The target is a TusA family sulfurtransferase from the Terrabacteria group: MTGPSAPAAVLDNRSAPCAIGLIRAAERVRALAPGQELEVLSRDRFAPYEVPLWAERDGHALLAQERTGLWPRRYWRFRIRRG

The starting binder is a nanobody: QVQLQESGGGLVQAGGSLRLSCAASGNISSTRFDGWYRQAPGKERELVAGIDSDGDTVYADSVKGRFTISRDNAKNTVYLQMNSLKPEDTAVYYCAVVGRSSSSGGRWRRYWGQGTQVTVSS

The site centres on a helical stretch of the target bearing Pro48, Tyr49, Glu50, Pro52, Leu53, Glu56 and Arg57. Around it lie loop residues Arg45 and Phe46 and strand residues Leu62 to Gln65, Trp76 and Arg81. The nanobody meets this surface with all three CDR loops and part of its framework.

Nothing here was measured: every structure and outcome is a computed prediction. Numbering is sequential along each chain, without an antibody scheme. Substitutions are always in the binder, and each design is built on the running best, initially the starting nanobody.

Does Gly50Thr, at a CDR2 glycine that grazes the target's Tyr49, improve, impair or maintain binding? It likely impairs it severely. The binder can no longer be placed with confidence. Glycine has no side chain, so a branched threonine may crowd Tyr49 or strain the loop.

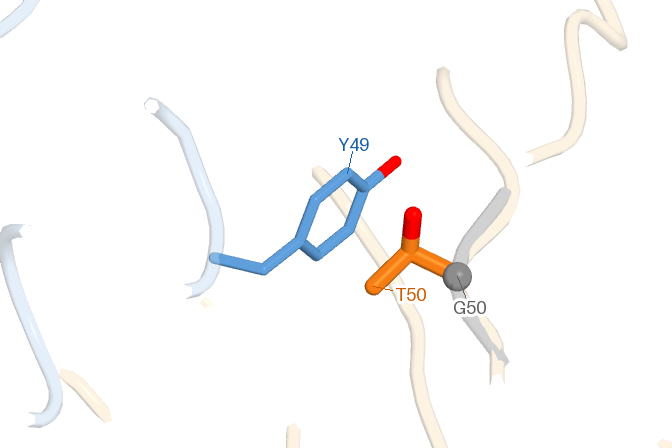
Gly50Thr laid onto the earlier pose near target Tyr49, with the old residue gray, the new one orange and the target blue. These views use one predicted model apiece and draw its polar contacts as dashes; the text goes by what most predictions agree on, which may be fewer bonds.

In CDR2, Asp52 makes a backbone hydrogen bond to the target's Tyr49, and Asp56 brushes the same residue. Is Asp52Phe + Asp56Tyr expected to keep, gain or lose binding? It is likely to lose a great deal, and no reliable pose emerges. Two aromatic rings in place of small acids could distort the loop, though either might be responsible.

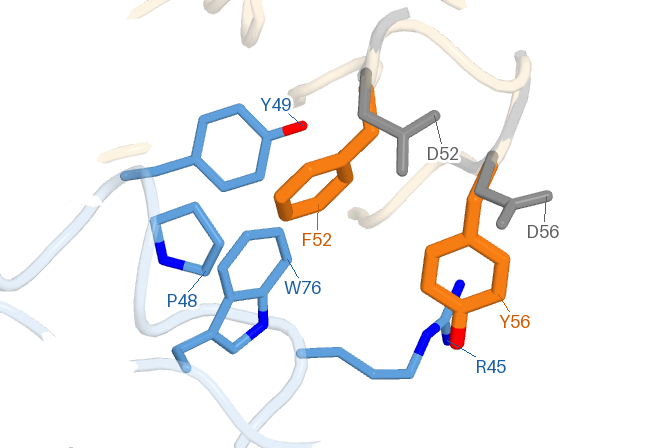
Asp52Phe + Asp56Tyr laid onto the earlier pose, with target Arg45, Pro48, Tyr49 and Trp76.

What happens with Asp52Phe + Arg107Val + Arg110His? Besides Asp52, this replaces two CDR3 arginines: Arg107 sits near the target's like-charged Arg81, and Arg110 rests on its Pro52 and Leu53. Predicted binding drops sharply, leaving the pose uncertain. Asp52Phe is shared with the previous design, which makes it a suspect without isolating it.

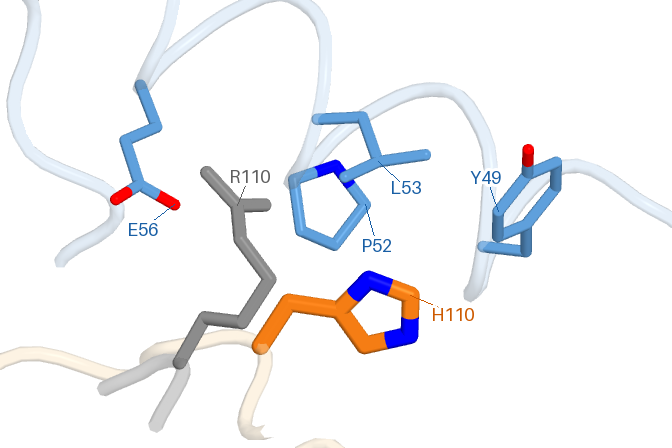
Arg110His with target Tyr49, Pro52, Leu53 and Glu56.

Does binding rise after Asp34Glu + Ile51Leu + Val58Pro? Asp34 in CDR1 skims the target's Tyr49, Ile51 bonds to that tyrosine through its backbone, and Val58 nestles against target Arg45, Phe46 and Tyr49. No, it is predicted to fall steeply, with no dependable placement. Proline removes a backbone NH and may bend the CDR2 strand, but the other changes could also matter.

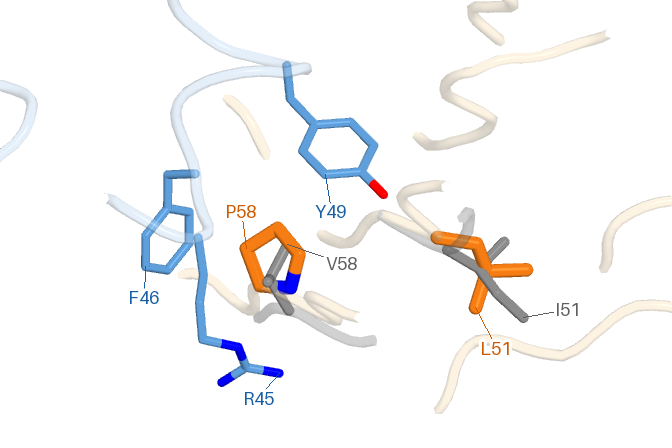
Val58Pro and Ile51Leu laid onto the earlier pose, with target Arg45, Phe46 and Tyr49.

Does Asp34Asn + Ile51Thr + Tyr59Phe give better affinity than the running best? The first two positions border the target's Tyr49, while Tyr59 in CDR2 lightly touches its Phe46. No, predicted affinity is much poorer, and the pose is unresolved. The changes look modest, but losing the charge at 34 or hydrophobic bulk at 51 may unsettle the loops.

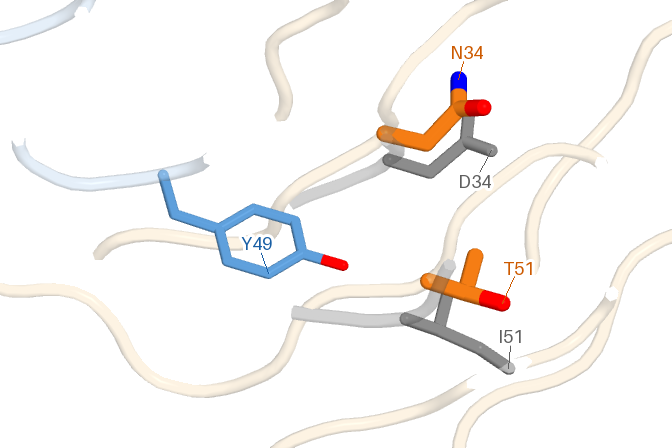
Ile51Thr and Asp34Asn with target Tyr49.

Does Asp34His + Tyr59Ile, replacing those light contacts with target Tyr49 and Phe46, leave binding better or worse? Far worse, by prediction, and the binder finds no convincing position. Such faint original contacts do not explain so large a loss, although Asp34 has now been replaced in three designs that fared this way.

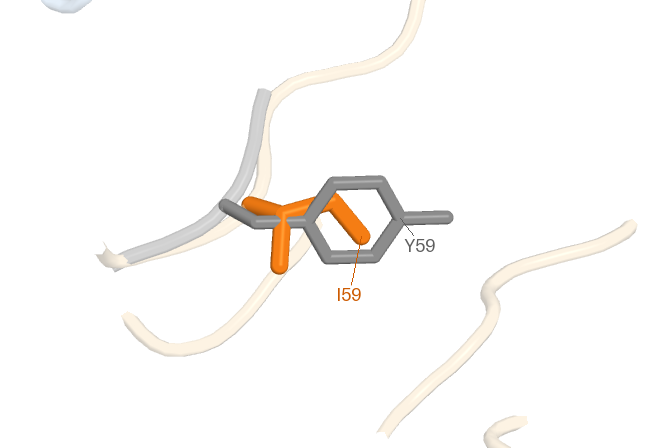
Tyr59Ile laid onto the earlier pose, with no target residue close enough to draw.

Does Tyr59Val alone, removing the ring that grazes target Phe46, improve, impair or maintain binding? It likely maintains it, and the running best stays. Valine makes the same marginal contact, suggesting that the ring contributes little.

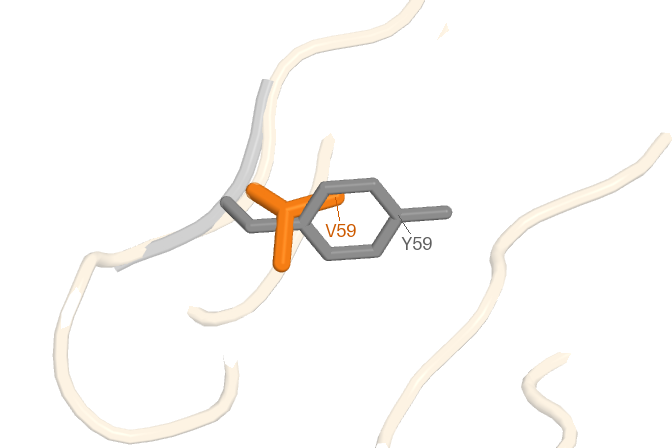
Tyr59Val, with no target residue close enough to draw.

Phe33 in CDR1 lies against the target's Pro48, Tyr49, Gln65 and Trp76, and Thr57 in CDR2 makes a backbone hydrogen bond to target Arg45. Should Phe33Arg + Thr57Tyr keep, gain or lose binding? It is likely to lose some. Arg33 retains three of those neighbours but leaves Gln65, and Tyr57 makes no lasting contact. Arginine may suit this ring-lined patch less well, or the missing bond may be the cost.

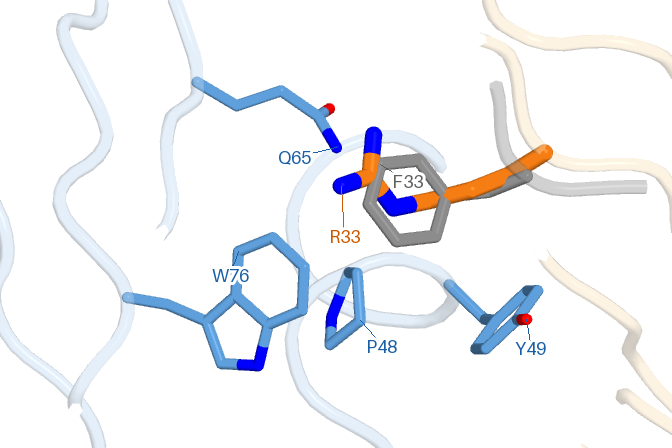
Phe33Arg with target Pro48, Tyr49, Gln65 and Trp76.

What happens with Val58Trp + Tyr59Val, which alters the valine seated against target Arg45, Phe46 and Tyr49 and the tyrosine beside it? Binding likely goes down a long way, and the pose becomes unreliable. Since Tyr59Val alone was neutral, the evidence points to tryptophan, probably too large for the space at 58.

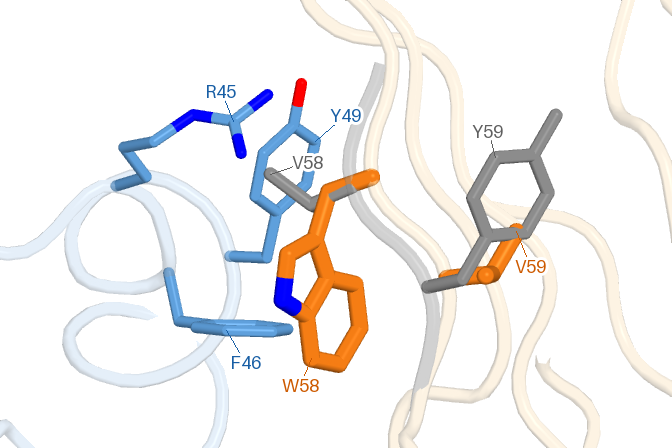
Val58Trp + Tyr59Val laid onto the earlier pose, with target Arg45, Phe46 and Tyr49.

Does binding rise after Tyr59Asn, which puts a small polar group at the slight contact with target Phe46? No, it is predicted to stay flat, so the running best is unchanged. Asparagine also just reaches Phe46, and the position appears to accept quite different chemistries.

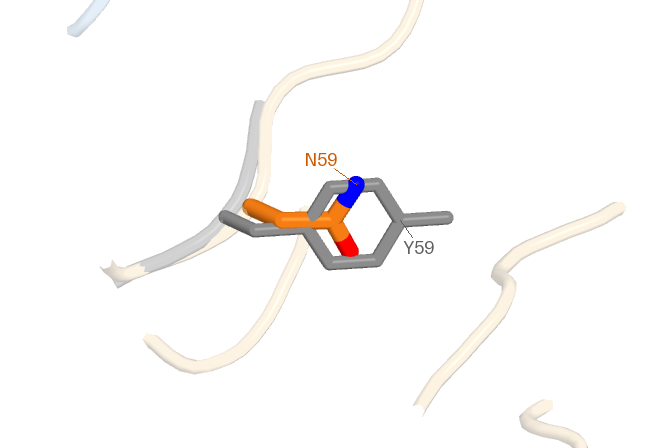
Tyr59Asn, with no target residue close enough to draw.

Does Asp52Glu + Thr57Phe + Tyr59Ala give better affinity? The old residues supply backbone bonds to target Tyr49 and Arg45 and a glancing touch on Phe46, respectively. No, computed affinity is far poorer, with no trustworthy pose. Given the tolerance at 59, the larger side chains at 52 and 57 are the likelier causes.

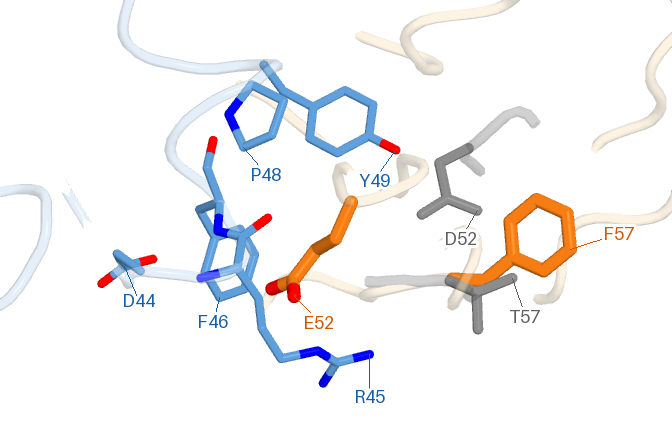
Asp52Glu and Thr57Phe laid onto the earlier pose, with target Asp44, Arg45, Phe46, Pro48 and Tyr49.

Does Asp34Glu + Asp52Ser, changing two aspartates that contact the target's Tyr49, leave binding better or worse? The prediction is much worse, again without a settled pose. Serine is small, so bulk at 52 cannot explain every loss there. One or both aspartates may help shape the surface that receives Tyr49.

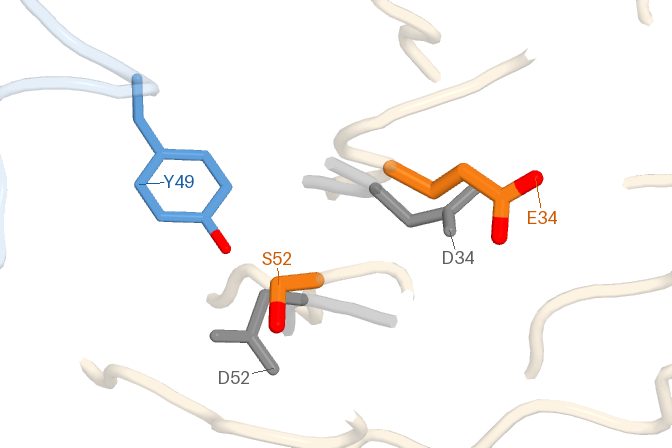
Asp52Ser and Asp34Glu with target Tyr49.

Does Phe33His + Arg110Gly improve, impair or maintain binding? Phe33 meets the target's Pro48, Tyr49, Gln65 and Trp76, while Arg110 covers its Pro52 and Leu53. It likely improves it, and this design becomes the running best.

His33 stays against Pro48, Tyr49 and Trp76 and hydrogen-bonds to Gln65, and Gly110 makes a backbone bond to target Glu56. The binder's Val98 reaches target Leu53, and the backbone bond to target Arg45 passes from Thr57 to Tyr59. Binder Glu44 loses its salt bridge to target Arg57, and binder Trp108 leaves target Leu63. Histidine may help by keeping a flat ring while adding polarity, but neither substitution was tested alone.

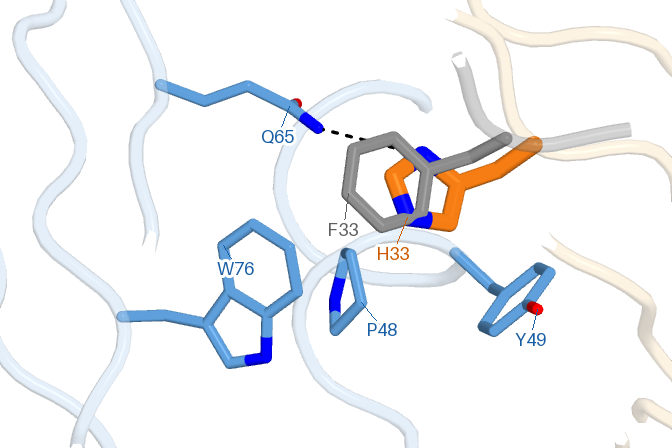
Phe33His with target Pro48, Tyr49, Gln65 and Trp76.

Is Val58Trp + Tyr59Pro + Ala96Lys expected to keep, gain or lose binding? Val58 sits against target Arg45, Phe46 and Tyr49, Tyr59 now bonds to that arginine, and Ala96 in CDR3 grazes target Leu53. It is likely to lose heavily, and the placement is uncertain. Tryptophan at 58 was already suspect, proline cannot donate a backbone hydrogen bond, and lysine brings charge toward a hydrophobic residue.

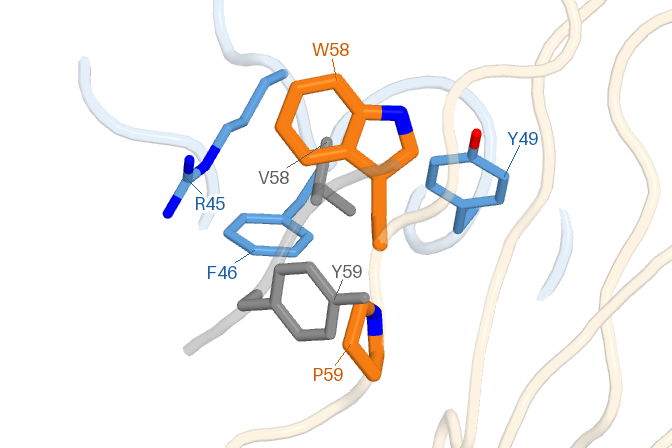
Val58Trp and Tyr59Pro with target Arg45, Phe46 and Tyr49.

What happens with Arg107Ile, at a CDR3 arginine that has no persistent target contact in the running best? Binding likely goes up, and the substitution is carried forward. Ile107 settles against target Ala61, and the neighbouring Trp108 gains a backbone-to-backbone hydrogen bond with target Leu62, although Asp52 loses its bond to target Tyr49. A hydrophobic side chain probably suits this strand edge better than a positive charge near the target's Arg81.

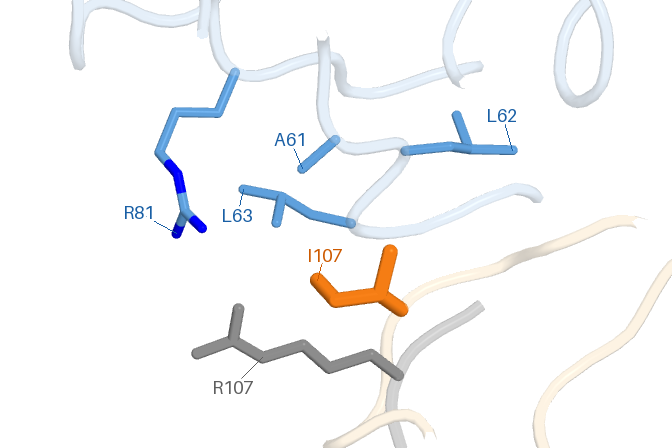
Arg107Ile with target Ala61, Leu62, Leu63 and Arg81.

Does binding rise after Tyr59Val + Val98Ile + Gly110Ile? Tyr59 and Gly110 make backbone bonds to target Arg45 and Glu56, respectively, and Val98 in CDR3 contacts target Pro52 and Leu53. Yes, it is predicted to rise, making this the running best.

Both backbone bonds go, and Val59 only brushes target Phe46. However, Ile98 now lies against the target's Tyr49 and Pro52, and Ile110 covers its Pro52 and Leu53. Binder Tyr37 bonds to the backbone of target Tyr49, and binder Glu44 regains its salt bridge to target Arg57. The binder's Asp61 and Lys64 lose a salt bridge and a like-charge encounter with target Arg45, respectively, and Ile107 leaves Ala61. Fuller hydrophobic coverage of the helix is a plausible reason for the gain, though no single substitution can be credited.

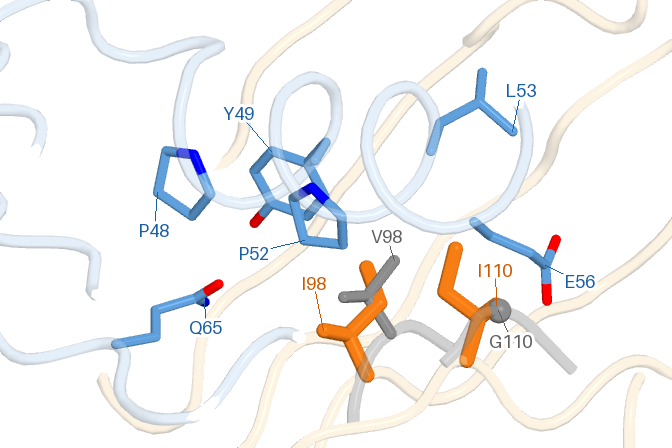
Val98Ile and Gly110Ile with target Pro48, Tyr49, Pro52, Leu53, Glu56 and Gln65.

The overall best carries Phe33His + Tyr59Val + Val98Ile + Arg107Ile + Arg110Ile. It is predicted to bind far better than the start, with a confidently modelled interface: QVQLQESGGGLVQAGGSLRLSCAASGNISSTRHDGWYRQAPGKERELVAGIDSDGDTVVADSVKGRFTISRDNAKNTVYLQMNSLKPEDTAVYYCAVIGRSSSSGGIWRIYWGQGTQVTVSS

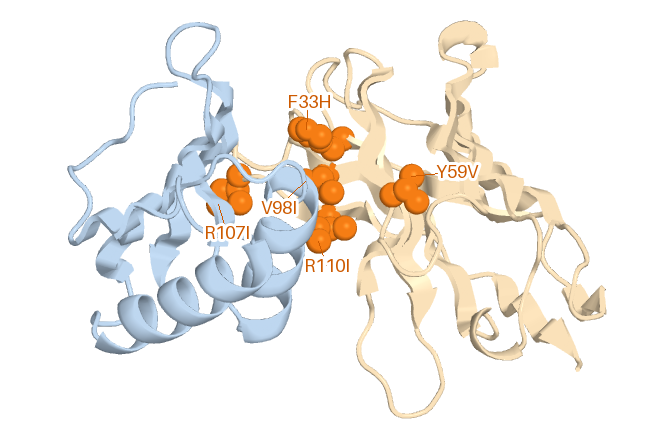
The final complex, with the target pale blue, the binder pale orange and side chains that differ from the start as orange spheres.

For this target, the predictions favor a close fit around its Tyr49 and hydrophobic cover for its Pro52 and Leu53. That means a flat ring such as histidine at binder position 33, a compact valine at 58, and isoleucines at 98 and 110. Along the target's strand, they favor a hydrophobic residue at 107, which ends up against Leu63, and Trp108 paired with the backbone of Leu62. The framework also carries the modelled interface: Leu47 meets target Phe46, Tyr49 and Glu50, Tyr37 and Trp112 meet target Leu53, and Trp112 and Glu44 make polar links to target Glu56 and Arg57, respectively.

The predictions argue against threonine at binder position 50, tryptophan at 58 and arginine at 107. They also favor keeping Asp34, Ile51, Asp52 and Thr57, though these were only changed in combination. Position 59 is more forgiving, accepting tyrosine, valine or asparagine.